# Mutating a minibinder against an M48 family peptidase

A protein surface that mixes aromatic, aliphatic and charged side chains poses a problem of chemical matching. A binder must cover the greasy groups without burying polar ones that are left with no partner, and it must do both from a single orientation. Here the target was an M48 family peptidase from *Pyrobaculum* sp., possibly just one domain of it, and the binder was a three-helix protein of 68 residues.

Target sequence: MDKVEKILEKYKIYLGVKDVELVVRPYKTRDAFTNLSSSPPTIYLNEHLIDDEEVVEYLILRELIHIKLNMYPPMRYGGLSYAAKFDSILHFFTPKEKVEEIRGKMEKLIEVNRRLRQPLFPPFCGAFWRRLVLREGLLR

Starting binder: SPSGEEIGKRIAERNMRDNKDKIREKFKEAKRETDDPEDLKEMLDEILENYGLPMPDEVLDDMVEMLQ

Predicted structure:
């Protein structure tokens, strides 16, 4: 986590983004995402991906670019689409070929983690869970 | 003696009963944190797994729809 925080602070400075929180959680399929509506905006990273420094750096960079473009938008003189602005910033820091390599590595890490998570008990049918959820009023 | 499945169901029922108020609060927090149903689904799955309630994708999908 110390390395993750150092990477976050580095790119916050490069991109001029000041107020950001970072949360690490064990997701099954997602690599990262950002809640722009929270105060401050919050980046969520998949815990299963944080041991690879190159992956963490890429993910933090991507999410910070989203924050930059949504909360510090360049004005007046930009004719570029959002995607073009995003890619311009991203590829200044990370060449396109490296991005493809990193994405392939992430997909493998997520798939390996999914296969390692075997239940200790036989899986219960959906009807059992639906009845339990309704009976206890979990969604009220 | 009770089967492993029956023991597991009793544990899940206890976990739900004992923790439903905390889980509901965490669901409300998650709903405020994202508008994307796939992000919400991942957050609900994480919350439920932390309380020993590993639900299948089709149940999680139903829950996300109900919370929307």
């Amino acid at each position: 986590m110390d390395k993750v925080e150092k990477i976050l602070e580095k790119y916050k400075i490069y991109l001029g983004v000041k107020d950001v929180e970072l949360v690490v959680r064990p997701y099954k399929t997602r690599d990262a995402f950002t809640n722009l509506s929270s105060s401050p905006p919050t980046i969520y990273l998949n815990e299963h991906l944080i041991d690879d420094e190159e992956v963490v750096e890429y993910l933090i960079l991507r999410e910070l670019i989203h924050i930059k473009l949504n909360m510090y938008p360049p004005m007046r003189y930009g004719g570029l689409s959002y995607a073009a602005k995003f890619d311009s910033i991203l590829h200044f820091f990370t060449p396109k070929e490296k991005v493809e390599e990193i994405r392939g590595k992430m997909e493998k890490l997520i798939e390996v983690n999914r296969r390692l998570r075997q239940p200790l008990f036989p899986p219960f049918c959906g009807a059992f869970w639906r009845r339990l959820v309704l009976r206890e009023g979990l969604l009220r | 003696s009770p089967s492993g499945e029956e023991i597991g169901k009793r544990i899940a029922e206890r976990n739900m009963r004992d923790n439903k108020d905390k889980i509901r609060e965490k669901f409300k927090e998650a709903k405020r944190e994202t508008d994307d149903p796939e992000d919400l689904k991942e957050m609900l799955d994480e919350i439920l797994e932390n309380y020993g309630l590993p639900m299948p994708d089709e149940v999680l999908d139903d829950m996300v729809e109900m919370l929307q």

Every structure and binding effect described here was computed, and none was measured. In each round, a script mutated the parent sequence, meaning the best design up to that point, and the variant was compared with it. The starting binder could not be placed on the target with confidence.

## Round 1: Thr34His

The modeled complex suggested that Thr34His, in the loop after the binder's first helix, left binding about the same as that of the parent sequence. A small hydroxyl-bearing side chain became an imidazole ring, but neither version docked reliably. The mutation was not kept.

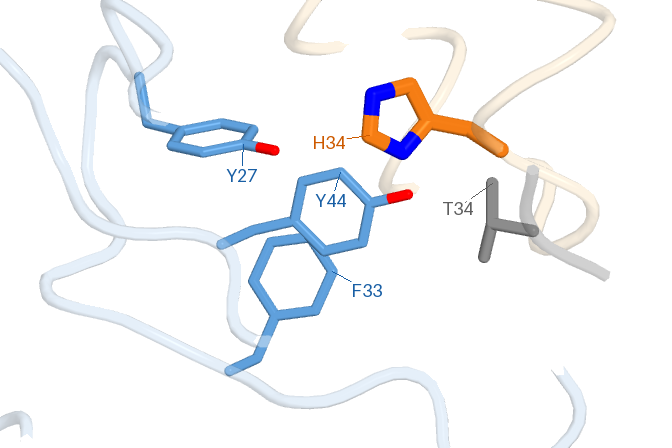
Binder mutation Thr34His near target Tyr27, Phe33 and Tyr44, with the old side chain gray, the new one orange and target residues blue. Only one of the repeated predictions is pictured each time, with dashes for its possible hydrogen bonds; some don't hold up in repeat predictions, and the text doesn't count them.

## Round 2: Glu13Asp + Leu67Lys

Of the parent sequence and the Glu13Asp + Leu67Lys variant, the better predicted binder was the parent, which was retained. The mutations shortened an acid in helix 1 and put a charge in place of a hydrophobic group in helix 3. With both placements uncertain, no contact could explain the loss.

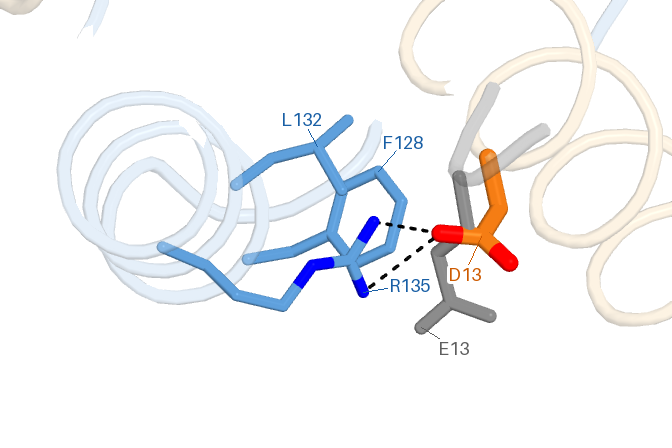
Binder mutation Glu13Asp near target Phe128, Leu132 and Arg135.

## Round 3: Arg17Met

There was reason to expect that Arg17Met made binding neither stronger nor weaker. Removing this positive charge from helix 1 left the binder's position unresolved, and Arg17 stayed.

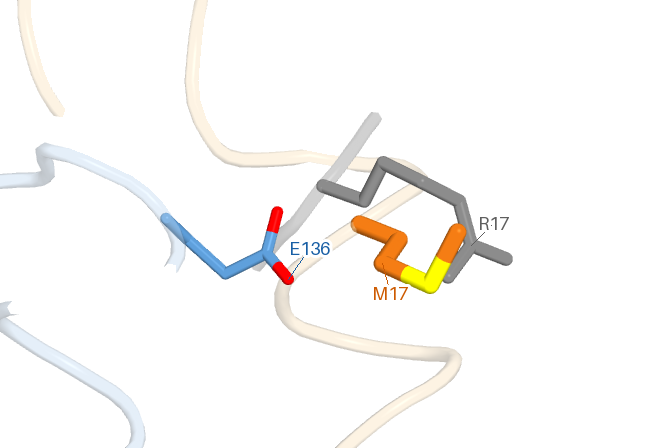
Binder mutation Arg17Met near target Glu136.

## Round 4: Thr34Lys + Met55Lys

Modeling suggested that Thr34Lys + Met55Lys loosened binding. Each of the binder's connecting loops gained a positive charge, in one case at the expense of a hydrophobic side chain. No dependable complex emerged to show which change mattered, and both were dropped.

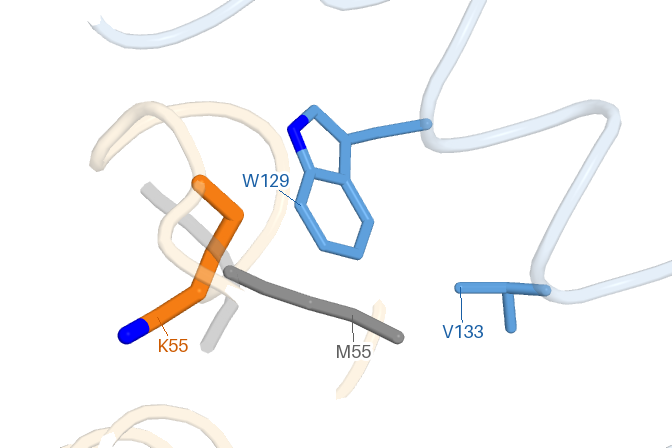
Binder mutation Met55Lys near target Trp129 and Val133.

## Round 5: Glu5Asn + Met55Arg

Between the Glu5Asn + Met55Arg variant and the parent sequence, the parent was predicted to bind better and was kept. Again there were no trustworthy contacts. Two weaker variants now shared a cation at binder position 55, hinting that charge was unwelcome there, although each carried a second mutation.

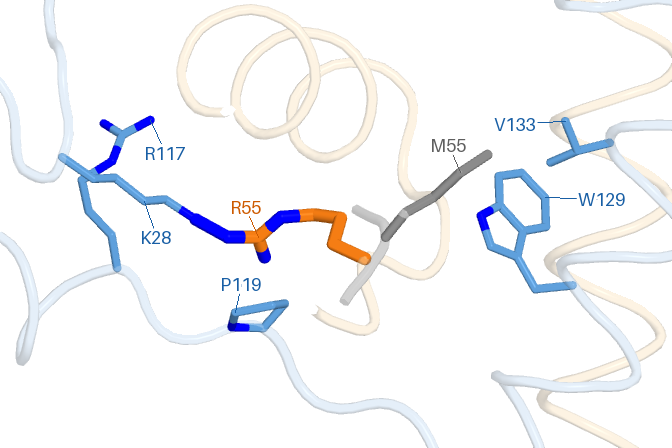
Binder mutation Met55Arg near target Lys28, Arg117, Pro119, Trp129 and Val133.

## Round 6: Asp45Ser

Asp45Ser was expected to make little difference to binding. The new serine in helix 2 formed a hydrogen bond to target Lys28, whereas the parent sequence had no settled placement. That bond brought no evident advantage, and Asp45 remained.

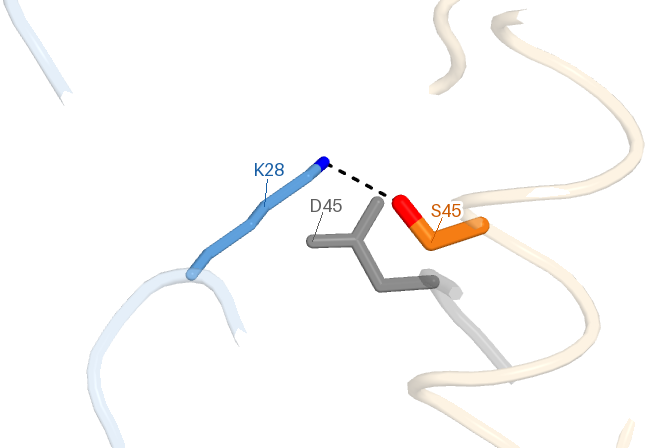
Binder mutation Asp45Ser near target Lys28.

## Round 7: Glu33Arg

The model suggested that Glu33Arg left binding essentially unchanged. Reversing the charge at the end of helix 1 did not resolve how the binder sat, and the mutation was discarded.

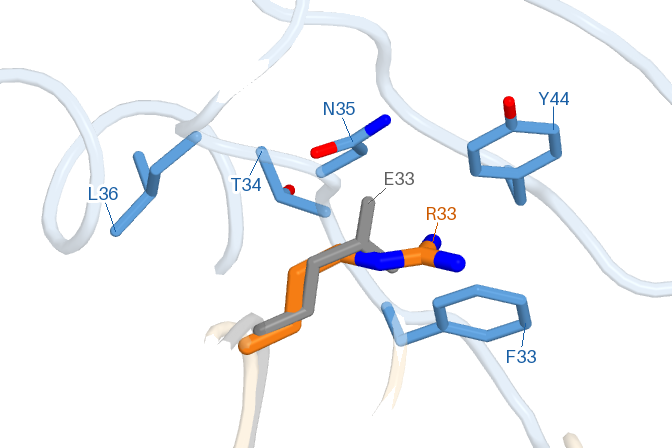
Binder mutation Glu33Arg near target Phe33, Thr34, Asn35, Leu36 and Tyr44, with the old binder laid onto the new pose.

## Round 8: Glu5Pro + Pro54Leu

Of the parent sequence and the Glu5Pro + Pro54Leu variant, neither was the better predicted binder. In the variant, Pro5 in helix 1 grazed target Phe124, and Leu54 in the second loop rested against target Pro119. These nonpolar contacts apparently added too little, so the parent stood.

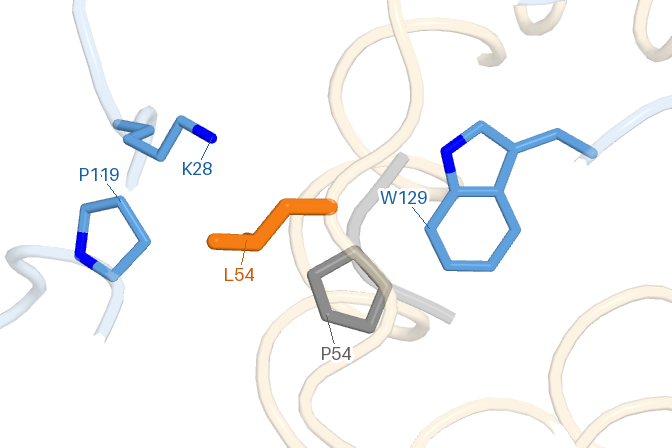
Binder mutation Pro54Leu near target Lys28, Pro119 and Trp129.

## Round 9: Glu5Lys + Met55Ile

There was reason to expect similar binding with and without Glu5Lys + Met55Ile. Binder Lys5 lay against target Phe124, and Ile55 against target Trp129. An aromatic neighbor could explain why isoleucine seemed tolerated at position 55 while the lysine and arginine variants had fared worse. Neither mutation was carried forward.

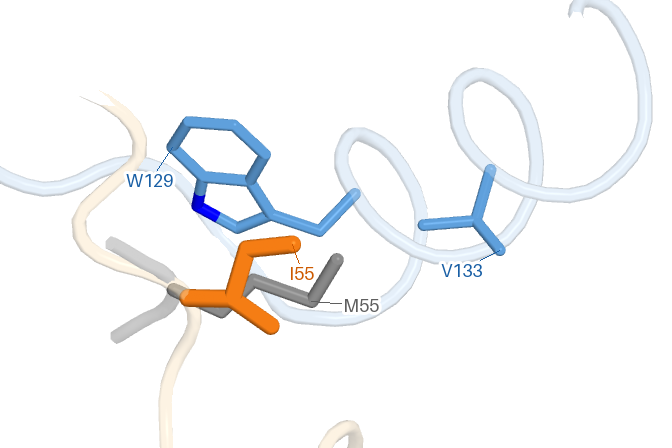
Binder mutation Met55Ile near target Trp129 and Val133.

## Round 10: Glu13Lys + Glu46Pro

The modeling suggested that Glu13Lys + Glu46Pro did not appreciably change binding. The pair reversed a charge in helix 1 and put proline, which usually strains a helix, into helix 2. Docking remained uncertain, so the result said little about either position, and the parent sequence was retained.

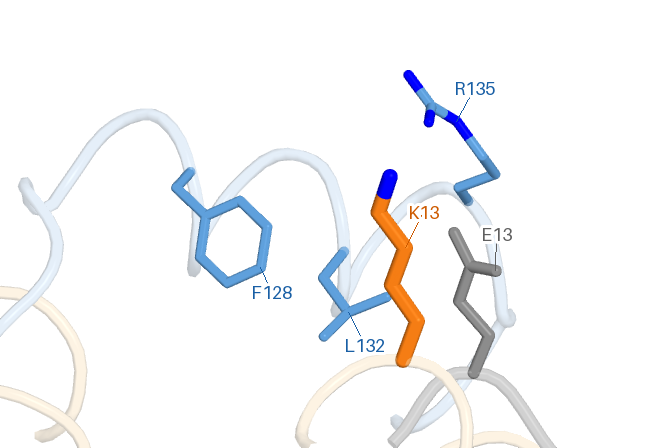
Binder mutation Glu13Lys near target Phe128, Leu132 and Arg135.

## Round 11: Glu42Gln + Glu49Asp

Of the parent sequence and the Glu42Gln + Glu49Asp variant, the variant was predicted to be by far the better binder. A defined interface replaced the uncertain placement. In binder helix 2, Gln42 packed against target Tyr27 and Arg30, while Asp49 formed salt bridges with target Lys28 and Arg117.

A neutral amide may have been easier to bury beside an aromatic ring than a carboxylate, and the shorter acid may have fitted the basic residues better. Neither mutation was tested alone, so the credit belonged to the pair. This variant became the parent sequence.

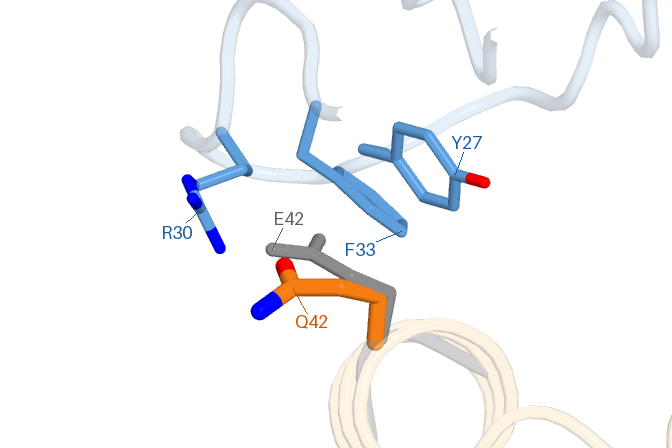
Binder mutation Glu42Gln near target Tyr27, Arg30 and Phe33, with the old binder laid onto the new pose.

## Round 12: Lys9Val + Asp62Glu

There was reason to expect that Lys9Val + Asp62Glu weakened binding. In helix 1, Val9 met target Phe124 and Phe128, as lysine had. In helix 3, Glu62 kept the salt bridge to target Arg130 and also packed against it.

Elsewhere, binder Arg24 gained a hydrogen bond to the backbone of target Glu136, but binder Glu5 and Glu13 lost their packing on target Phe124 and Leu132, respectively. Helix 1 may have shifted unfavorably, since the mutated residues' own contacts did not explain the decline. The pair was dropped.

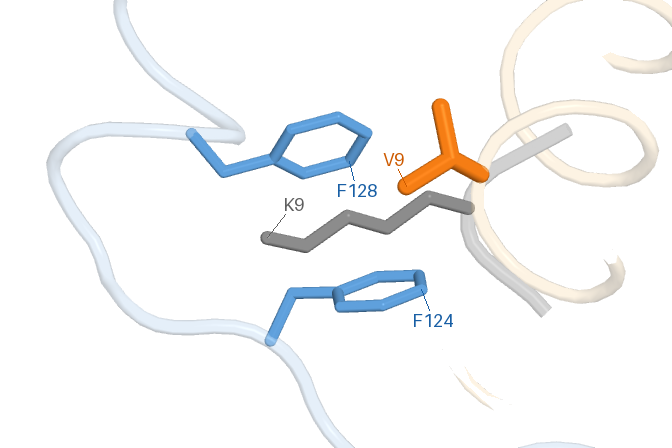
Binder mutation Lys9Val near target Phe124 and Phe128.

## Round 13: Asp36Tyr

The modeled complex suggested that Asp36Tyr tightened binding. In the binder's first loop, aspartate had hydrogen-bonded to target Asn35 and touched both it and Tyr44. Tyrosine gave up that bond but kept the packing, reached target Phe33 and hydrogen-bonded to the backbone of target Thr34. Binder Arg24 also gained a bond to the backbone of target Glu136.

Tyrosine probably suited these target strands because it offered a broad ring to their aromatic side chains while still carrying a polar group. The variant became the parent sequence.

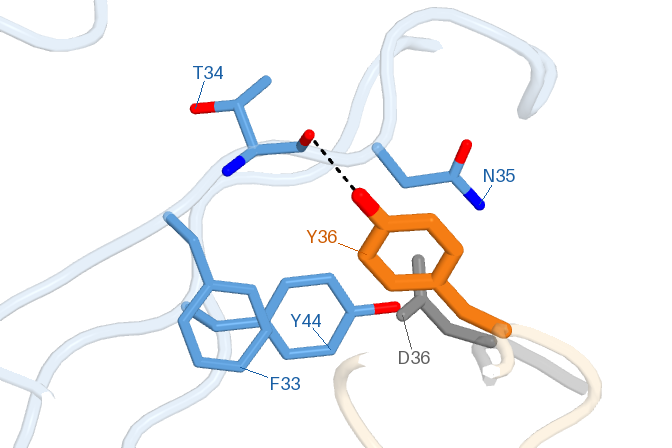
Binder mutation Asp36Tyr near target Phe33, Thr34, Asn35 and Tyr44.

## Round 14: Ala12Val + Arg17Lys

Between the Ala12Val + Arg17Lys variant and the parent sequence, neither was predicted to bind better. Binder Ala12 had touched target Phe128 and Trp129, and valine extended this to Phe121 and Phe124. Binder Lys17, like arginine before it, only brushed target Glu136. Wider contact did not translate into a gain, and the parent was kept.

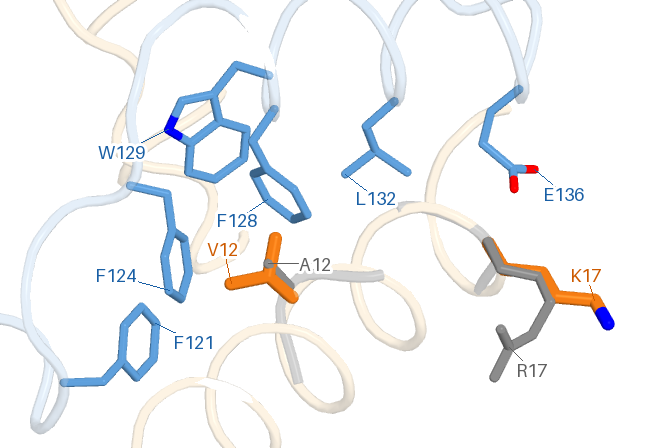
Binder mutations Ala12Val + Arg17Lys near target Phe121, Phe124, Phe128, Trp129, Leu132 and Glu136.

## Round 15: Arg24Phe

Arg24Phe was expected to make binding much weaker. From helix 1, the arginine had hydrogen-bonded to the backbone of target Glu136 and Gly137 and packed against Leu138, despite the like charge of target Arg140 nearby. With phenylalanine, the binder lost its defined placement. The ring cannot donate those hydrogen bonds, which suggested that they mattered more than relief from repulsion. Arg24 was retained.

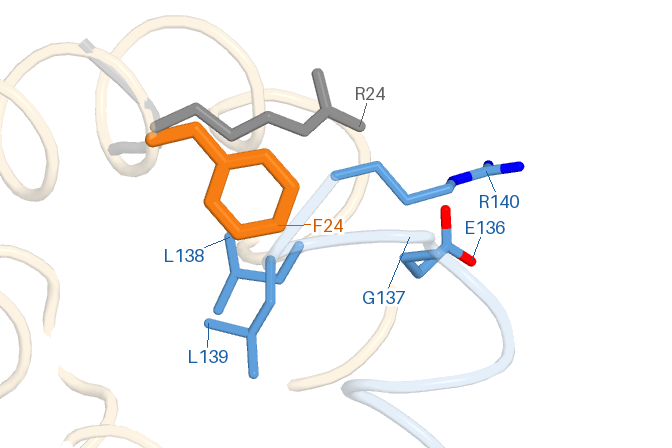
Binder mutation Arg24Phe near target Glu136, Gly137, Leu138, Leu139 and Arg140, with the variant laid onto the earlier design's pose.

## Round 16: Tyr36Leu + Glu38Gln

Modeling suggested that Tyr36Leu + Glu38Gln greatly loosened binding. In the parent sequence, Tyr36 lay across the target strands, while Glu38 in helix 2 formed a salt bridge with target Arg30 and packed against target Phe33. The variant could not be docked reliably. Losing the tyrosine, the negative charge or both could have been responsible, and the pair was discarded.

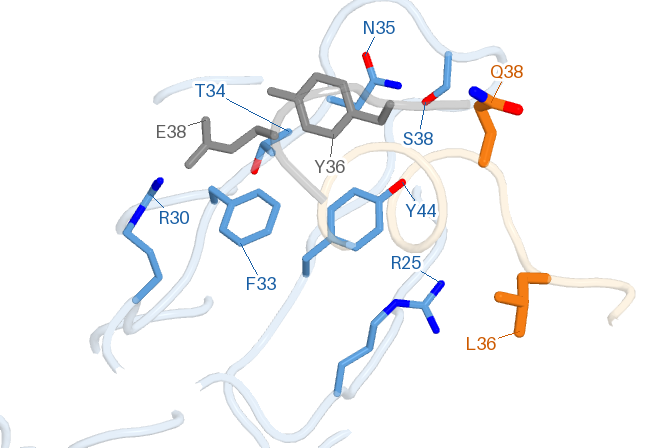
Binder mutations Tyr36Leu + Glu38Gln near target Arg25, Arg30, Phe33, Thr34, Asn35, Ser38 and Tyr44, with the variant laid onto the earlier design's pose.

## Round 17: Glu38Met + Met43Trp

Of the parent sequence and the Glu38Met + Met43Trp variant, the parent was by far the better predicted binder and was kept. The variant had no dependable placement. Methionine at position 38 could not form the salt bridge to target Arg30, and a bulky tryptophan may have crowded target Arg25, against which binder Met43 had rested. The two effects could not be separated.

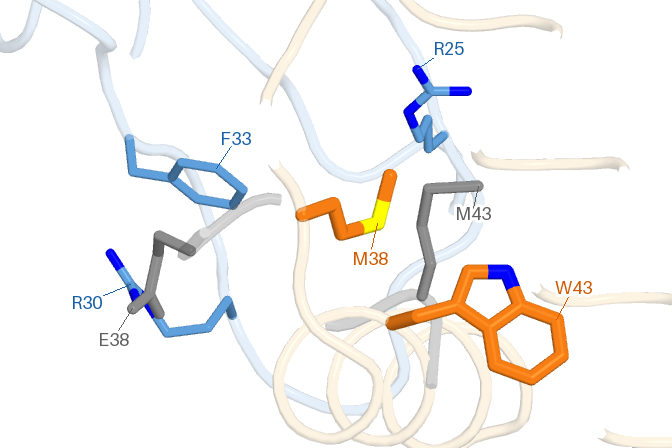
Binder mutations Glu38Met + Met43Trp near target Arg25, Arg30 and Phe33, with the variant laid onto the earlier design's pose.

## Round 18: Glu38Asn

There was reason to expect that Glu38Asn made binding far weaker. The short, neutral asparagine scarcely reached target Arg30 and no longer packed against target Phe33. Binder Tyr36 also lost its hydrogen bond to the backbone of target Thr34, and binder Asp49 its salt bridge to target Lys28.

This single mutation isolated position 38. Because the glutamine and methionine variants had also lacked the charge, the simplest inference was that the acid helped hold helix 2 and the adjoining loop in place. Glu38 stayed.

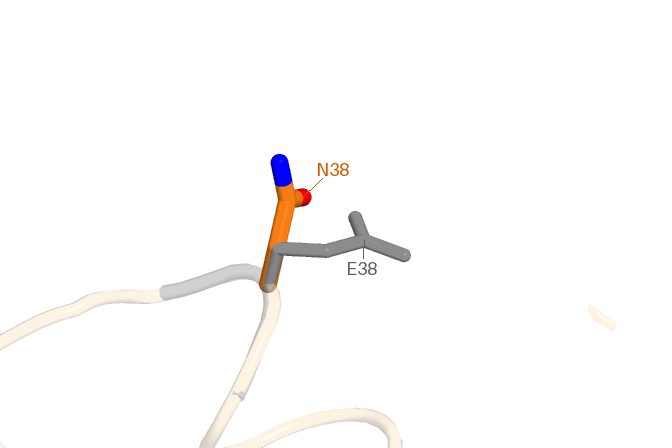
Binder mutation Glu38Asn, with the old binder laid onto the new pose and no target residue close enough to be drawn.

## Round 19: Gly8Tyr + Ala12Pro

The modeled complex suggested that Gly8Tyr + Ala12Pro tightened binding. In helix 1, Gly8 had only skimmed target Phe121 and Phe124, whereas tyrosine packed against Phe121 and Pro122. Binder Pro12 added target Phe121 and Phe124 to alanine's partners, Phe128 and Trp129. Binder Glu46 gained a hydrogen bond to the backbone of target Lys28, while binder Glu5 and Glu13 lost their packing on target Phe124 and Leu132.

Fuller coverage of the aromatic cluster plausibly outweighed those losses and proline's usual cost to a helix. Val12 had reached the same rings without an evident gain, which hinted at a role for Tyr8, but neither mutation was isolated. Both were kept.

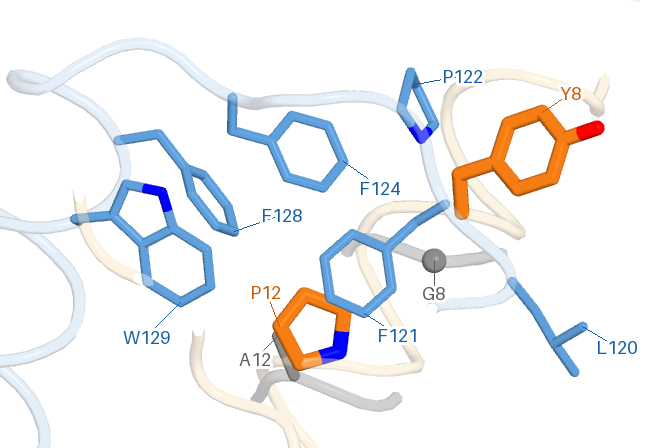
Binder mutations Gly8Tyr + Ala12Pro near target Leu120, Phe121, Pro122, Phe124, Phe128 and Trp129.

## The final design

The best design overall carried Gly8Tyr + Ala12Pro + Asp36Tyr + Glu42Gln + Glu49Asp. It was predicted to bind far better than the starting binder, through a confidently modeled interface.

Final binder: SPSGEEIYKRIPERNMRDNKDKIREKFKEAKRETDYPEDLKQMLDEILDNYGLPMPDEVLDDMVEMLQ

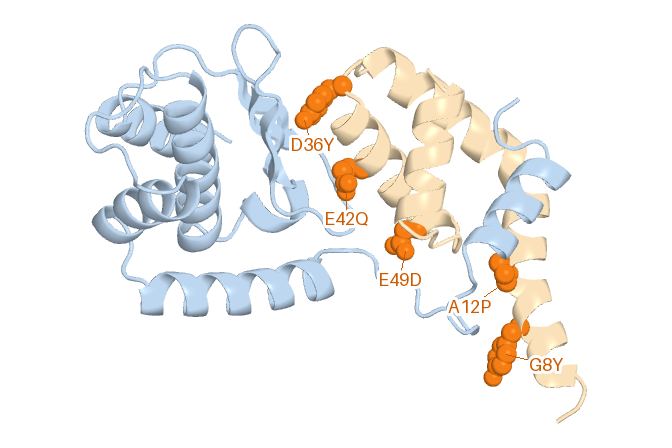
The whole final complex, with the target pale blue, the binder pale orange and the side chains that differ from the start shown as orange spheres.

## What this target wants from a binder

The predictions favored nonpolar cover for the target's cluster of Phe121, Phe124, Phe128 and Trp129. Binder Tyr8, Pro12 and the hydrocarbon stem of Lys9 supplied it, along with loop residues 53 to 56, including Met55. Binder Phe27, Met63, Met66 and Leu67 gathered around target Leu139, although none was tested alone.

The target's basic residues were matched with acids. The best-supported pairing was binder Glu38 with target Arg30. Binder Asp49 paired with target Lys28 and arrived together with the neutral Gln42 beside target Tyr27. Binder Glu33 and Asp39 also bridged to target Arg25, Glu13 to Arg135, and Asp62 to Arg130.

Where the target exposed its backbone, the predictions favored large side chains able both to pack and to hydrogen-bond: binder Tyr36 at target Thr34, and binder Arg24 at target Glu136 and Gly137.

They argued most clearly against neutralizing binder position 38 or replacing Arg24 with a nonpolar ring, and more tentatively against a positive charge at position 55. Extra contacts alone did not ensure better predicted binding.